# Antibody Fv variants against a SAUR family protein

The target was a SAUR family protein from Pentapetalae: MAKKEEAAGGRRRAPKGHFVVYVGNEMKRFVVPISYLHNPMFQQLLNNAADEYGYSNQNGIVLPCDVSTFNSLISFLGNN

Starting Fv (heavy and light residues are marked H: and L:, target residues are unprefixed, and each chain is numbered sequentially): VH: QITLKESGPTLVKPTQTLTLTCTFSGFSLSDVKVRVSWIRQPPGKALEWLASIFAGRYKTYNPSLKSRLTVTKDTSKNQVVLTMTNMDPVDTATYYCARTGKPDSVYWGQGTLVTVSS VL: DIQMTQSPSSLSTSVGDRVTITCRASQDISDNLAWYQQKPGKAPKLLIYDADNLASGVASRFSGSGSGTDFTFTISSLQPEDVATYFCQQRLTDTRTFGQGTKLEIK

Computed backbone of the complex, before any changes:
């Protein structure tokens, strides 16, 4: 399950076994389990992001979806 | 130092197309963490979001206005352009562009009043 | 679209008073709510984000609370410079919607 973190200061590191994504027009920060990288739906979202931005940025992953859409995916993944 | 400024016509006749330009400095749309949004405010009424654009191809439009809106960008000129077709007197509003992309800060232009009248 | 309903529409109080403004969302938006201040002829200024976080450079007398559908914005001790219109914004969906505002005046 994705853990929500405050964006203030931007200094919190992801816990071990997690990574950071940014979602929506305000770039809300989410902490996501690395295990989600194995899920095809999450991989497709990452592929869409790479197609949009050409990932070489080490400052976290920017996703092309809104918070509502992201929450739906995370809720699905968190149930299994 | 982040600044944004809206420019374009202040008076438009009904049915005409409005074209507004947002010119900004202090940030670049090549930064994937940055968004530019267009928001309007009719006199005495609530703000209404119109569209957002960022570094890639991703754009979002207000669904109720989508058929009338186009947002484009020129990253090298630090400009974003909003086009709105078939203007009507109800579209009279102050139009703002804003830099978003951080939850804790939003930078707004000063706004430009666009009046639509016959 | 997610509708944001503010109350009251206007409020007149005295310097030093505690001010409370509420915002109700038509559906659960979790903590995805911001509060803005707007003075006449000026662009809005962000005060609170994610329901209860103070934006950078904003005075500590401003605060927010709530989650889900019901949210509260508070000024702990009203100052003369706080005369403005205050409004909320939901940030859950790309179609961001705003409350119609609360006009705050001093008696």

All structures and binding outcomes were computed predictions, not measurements.

## 1. H:V32I

The CDR-H1 swap H:V32I left computed binding about level with the starting design, which remained the reference. Isoleucine slightly enlarged an already hydrophobic side chain. Neither version could be placed reliably on the target, so contacts could not be compared.

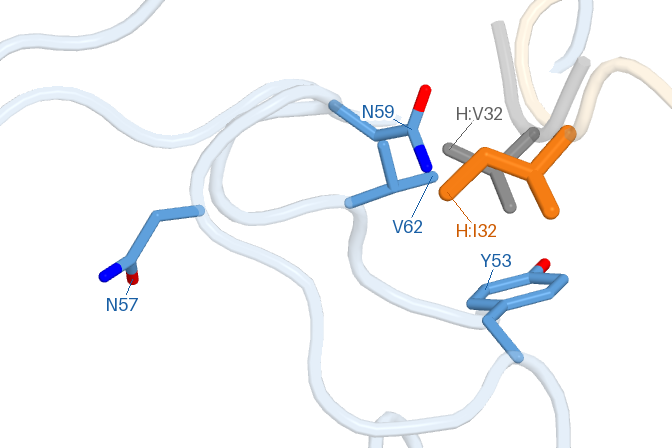
H:V32I is shown with the old side chain gray, the new one orange, and target Y53, N57, N59 and V62 blue. These views use one predicted model apiece and draw its polar contacts as dashes; the text follows the consensus of the predictions, so the two can differ.

## 2. H:R57Y/L:D94K

With H:R57Y/L:D94K, computed binding went down. The pair removed a positive charge from CDR-H2 and reversed a negative one in CDR-L3. The binding mode was uncertain before and after, leaving no structural explanation.

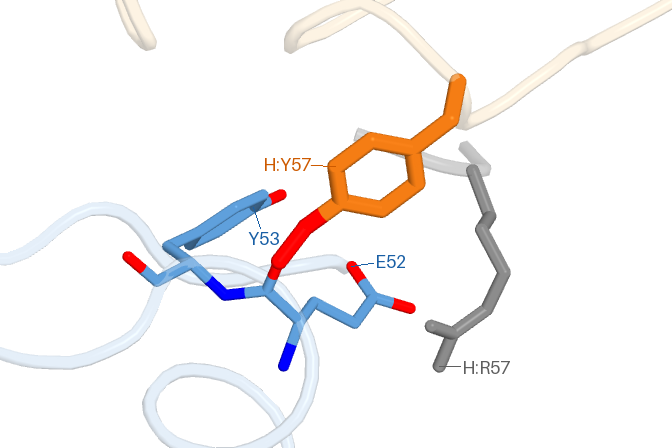
H:R57Y appears near target E52 and Y53, with the old binder laid onto the new pose.

## 3. L:D31Y/L:T93Y

The L:D31Y/L:T93Y variant was expected to be a weaker binder than the reference. Large aromatic residues replaced small polar ones in CDR-L1 and CDR-L3, but the Fv still had no dependable orientation from which to read a cause.

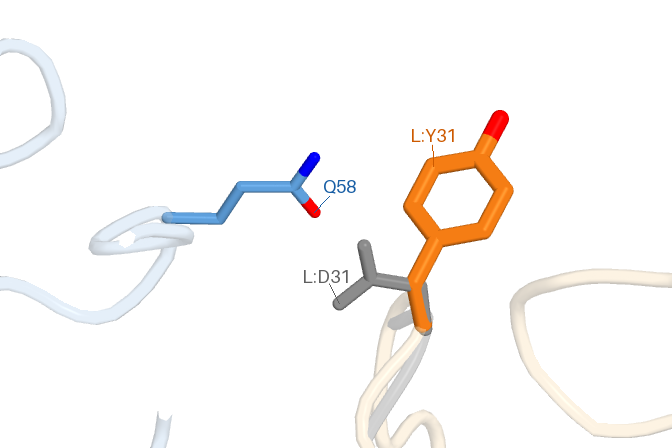
L:D31Y is drawn with target Q58, the old binder superimposed on the new pose.

## 4. H:K33W/L:R96H

H:K33W/L:R96H improved the modelled interface and became the reference. The complex was now well defined. In CDR-H1, H:W33 lay against Y22, M27 and V62, a largely hydrophobic patch that plausibly suited an indole better than a charged lysine. In CDR-L3, L:H96 touched N25 and hydrogen-bonded to E26. The gain could not be divided between the swaps.

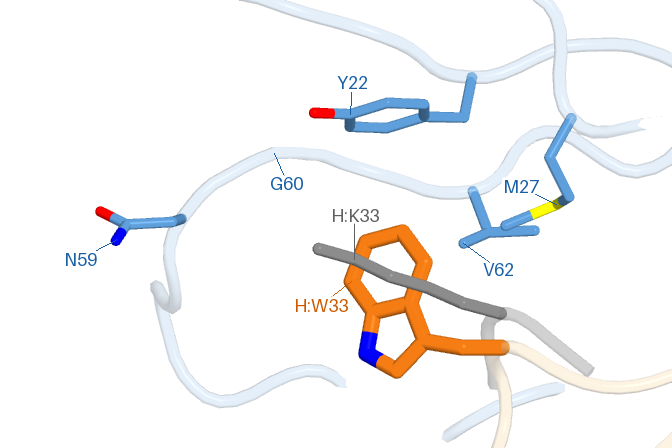
H:K33W is shown among target Y22, M27, N59, G60 and V62.

## 5. L:R91F

After L:R91F in CDR-L3, the modelled interface deteriorated. Phenylalanine rested against E26 as arginine had, but offered no positive charge to complement the acid, a likely cost. The hydrogen bonds from H:S37 and H:T100 to N25 also disappeared.

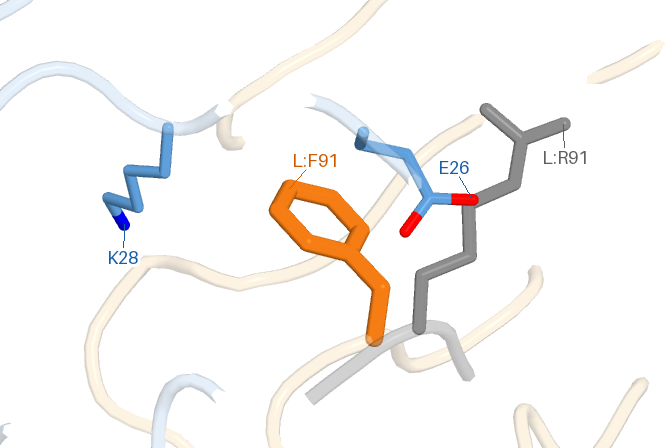
L:R91F is shown with target E26 and K28.

## 6. L:R91H

L:R91H, at the same position, sent computed binding down sharply. Arginine had contacted E26, whereas the histidine variant had no reliable placement. Histidine is shorter and mostly neutral, so both replacements suggested a preference for a long cation here, although the contacts did not explain why histidine cost more.

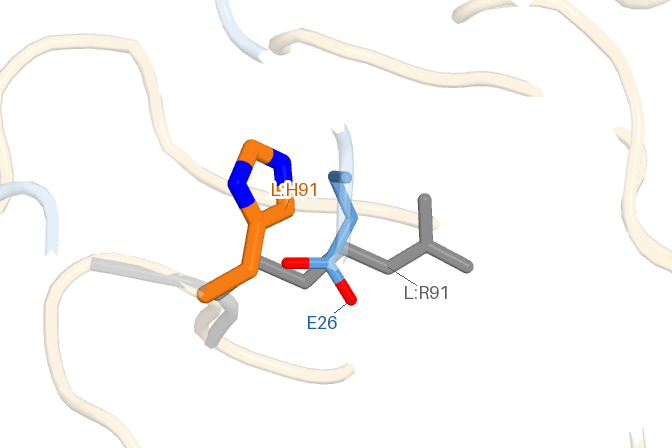
L:R91H is drawn alongside target E26.

## 7. L:N32G/L:D50E

The Fv carrying L:N32G/L:D50E was expected to be a much weaker binder. In the reference, K28 made a hydrogen bond with L:N32 in CDR-L1 and a salt bridge with L:D50 in CDR-L2; the variant gave no trustworthy complex. Glycine removed the amide, and glutamate may have carried the charge out of position. Either swap, or both, could have been responsible.

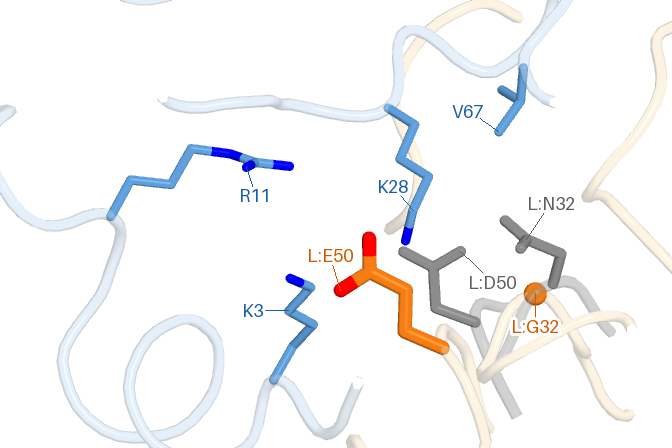
L:N32G/L:D50E is shown with target K3, R11, K28 and V67.

## 8. H:S52D

H:S52D in CDR-H2 brought computed binding down. Serine had hydrogen-bonded to N25, and with aspartate the binding mode became uncertain. A larger, charged group that normally cannot donate a hydrogen bond was probably a poor substitute for the hydroxyl.

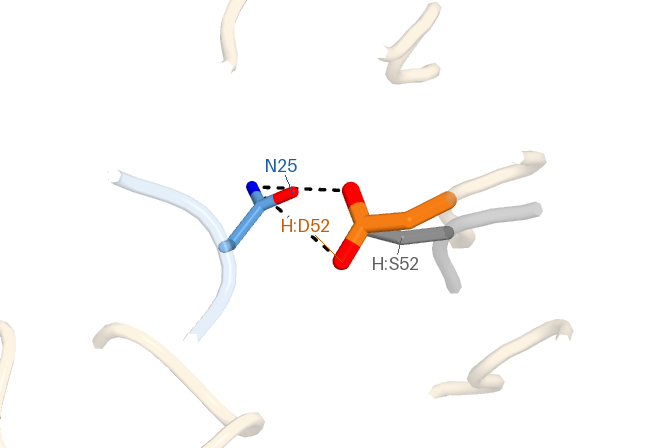
H:S52D appears with target N25.

## 9. H:Y58R/L:H96R

With H:Y58R/L:H96R, computed binding went up, and both swaps entered the reference. In CDR-H2, H:R58 kept the backbone hydrogen bond to E52 and the contact with P64, but lost tyrosine's packing against E52. L:R96, the starting residue restored, exchanged histidine's contacts with N25 and E26 for a salt bridge to E26.

Elsewhere, H:R35 gained hydrogen bonds to the G24 and N25 backbone, while H:S37 lost its bond to N25. The new charge pair may have helped, but neither swap was tested alone.

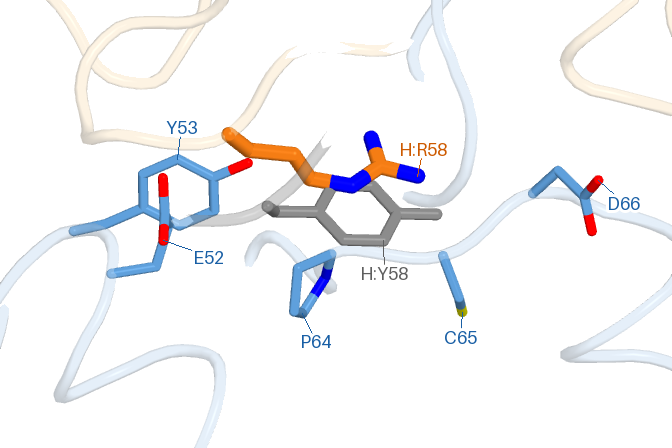
H:Y58R is shown with target E52, Y53, P64, C65 and D66.

## 10. L:L92Y

The CDR-L3 variant L:L92Y was expected to be a stronger binder and became the reference. Tyrosine preserved leucine's main-chain hydrogen bonds and packing with V67 and S68, and also reached N71, while L:R96 settled against N25. The broad ring may have covered this helical surface better than leucine.

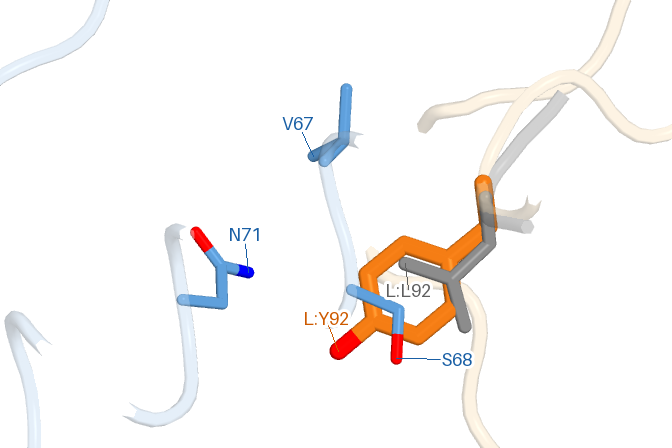
L:L92Y is drawn beside target V67, S68 and N71.

## 11. L:Y92F

L:Y92F left computed binding essentially unchanged, and the reference kept tyrosine. Phenylalanine maintained the interactions with V67 and S68 but no longer reached N71. The preceding gain therefore seemed to come from the ring, with little owed to the hydroxyl or the N71 contact.

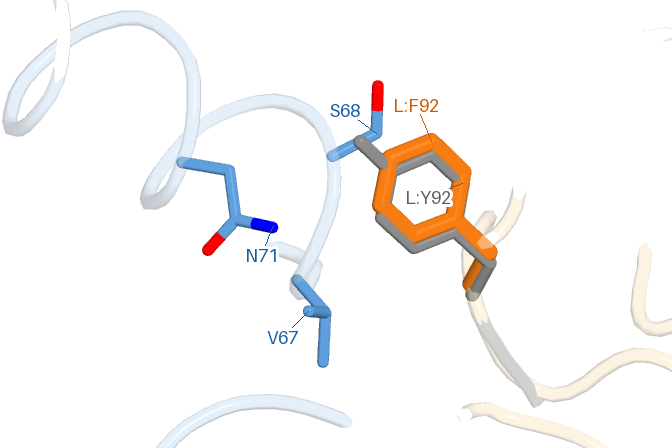
L:Y92F appears with target V67, S68 and N71.

## 12. H:R35A

On swapping in H:R35A in CDR-H1, the modelled interface improved, giving a new reference. Arginine had hydrogen-bonded to the G24 and N25 backbone and lain against N25 and M27, whereas alanine only grazed N25. H:G101 also lost its main-chain bond with N25, although L:D50 gained packing against K28.

These changes, mostly losses, did not explain the improvement. One possibility was that accommodating a bulky, charged residue there had cost more than its bonds repaid.

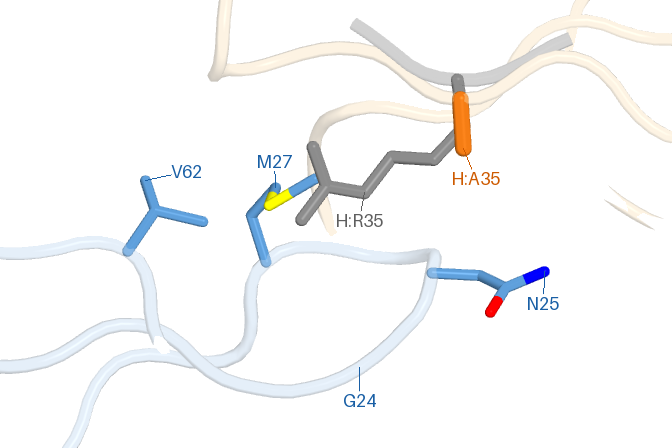
H:R35A is shown with target G24, N25, M27 and V62.

## 13. H:V34W

H:V34W in CDR-H1 made little difference to computed binding and was not retained. Like valine, tryptophan only brushed M27, so its bulk apparently went unused. New packing of H:A35 against N25, and of H:T100 and H:P103 against E26, may have offset the loss of the salt bridge between H:R57 and E52.

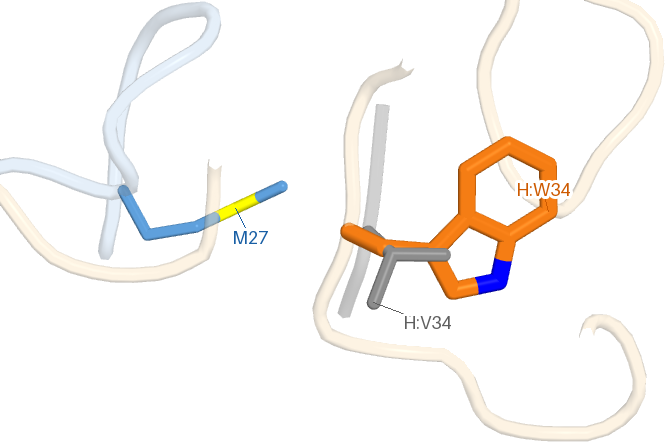
H:V34W is drawn with target M27.

## 14. H:W33G/H:A55G

With H:W33G/H:A55G, the modelled interface deteriorated. H:W33 had covered Y22, N59 and V62, while glycine scarcely reached M27 and Y53. In CDR-H2, the packing of H:A55 against Y53 gave way to a marginal contact with E52.

H:S37 and H:S52 lost their bonds to N25, and H:R57 its salt bridge to E52. New contacts from H:V32, H:G56 and H:P103 did not compensate. Lost nonpolar surface and looser loops were plausible causes, but the two swaps were not separated.

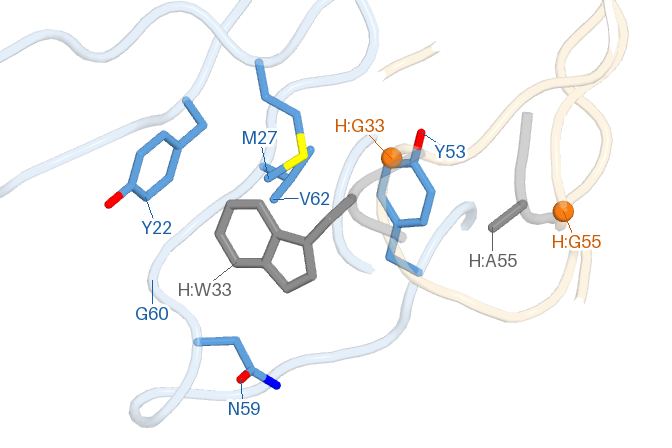
H:W33G/H:A55G is shown among target Y22, M27, Y53, N59, G60 and V62.

## 15. H:S37H/L:Y92L

H:S37H/L:Y92L took computed binding down. In CDR-H1, histidine pressed against N25 in place of serine's hydrogen bond. The bonds from H:S52 to N25 and H:K102 to E26 were also lost, although H:T100 gained contact with E26. L:L92 kept the interactions with V67 and S68, but leucine had already fared worse than tyrosine, so histidine's own share was unclear.

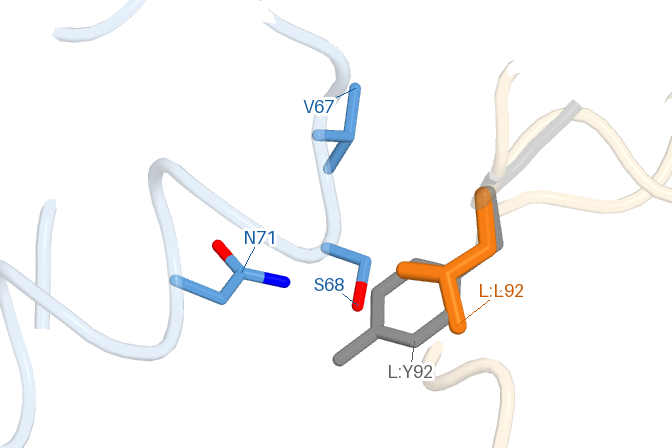
L:Y92L is shown beside target V67, S68 and N71.

## 16. H:F54Y

The CDR-H2 variant H:F54Y was expected to be a weaker binder, and the reference stood. Tyrosine kept phenylalanine's packing against N25, added a hydrogen bond to it and touched M27; H:T100 also gained a bond to N25. The added contacts did not account for the decline, though burying a hydroxyl may have carried a cost.

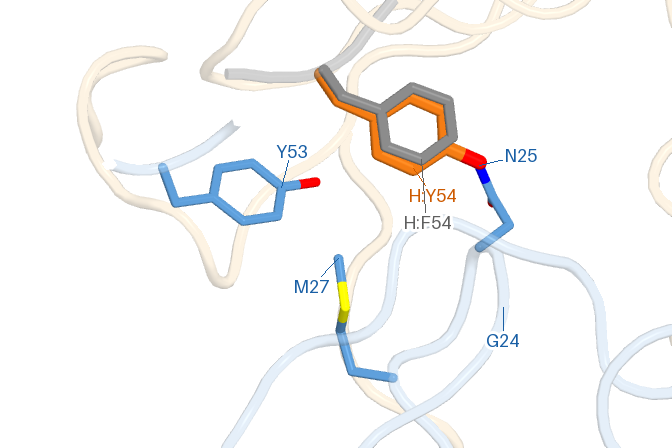
H:F54Y appears with target G24, N25, M27 and Y53.

## Final design and target preferences

The best design was the reference from trial 12, which differed from the start by H:K33W/H:R35A/H:Y58R/L:L92Y. Its interface was confidently modelled, and it was expected to be a far stronger binder than the starting Fv.

Final sequence: VH: QITLKESGPTLVKPTQTLTLTCTFSGFSLSDVWVAVSWIRQPPGKALEWLASIFAGRRKTYNPSLKSRLTVTKDTSKNQVVLTMTNMDPVDTATYYCARTGKPDSVYWGQGTLVTVSS VL: DIQMTQSPSSLSTSVGDRVTITCRASQDISDNLAWYQQKPGKAPKLLIYDADNLASGVASRFSGSGSGTDFTFTISSLQPEDVATYFCQQRYTDTRTFGQGTKLEIK

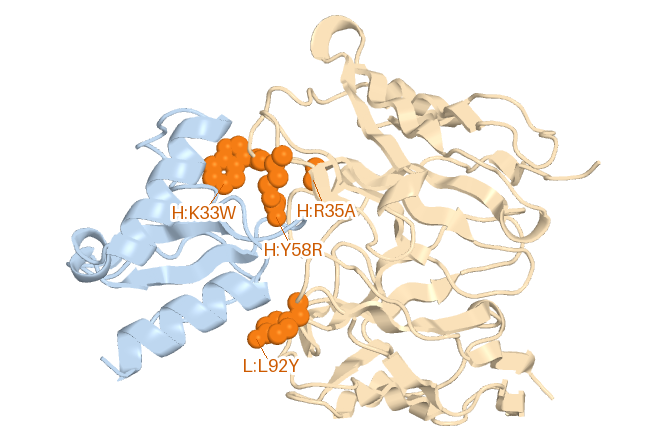
The whole final complex is shown with the target pale blue, the binder pale orange and side chains that differ from the start as orange spheres.

The predictions favored aromatic residues at two patches: tryptophan at H:33 against Y22, N59 and V62, though it was only varied in paired swaps, and tyrosine or phenylalanine at L:92 against V67 and S68. They also favored complementary charges, with L:R91 and L:R96 at E26, and L:D31 and L:D50 at K28, supported by the amide of L:N32. In the best model, H:R57 paired with E52 and H:R58 lay along P64 and C65. Around N25, the preferred arrangement was small hydroxyl residues at H:37 and H:52, alanine at H:35 and phenylalanine at H:54.

The predictions argued against neutral rings at L:91, added bulk or charge around N25, glycines at both H:33 and H:55, and jointly disturbing L:N32 and L:D50. Extra hydrogen bonds alone were a poor guide to computed binding.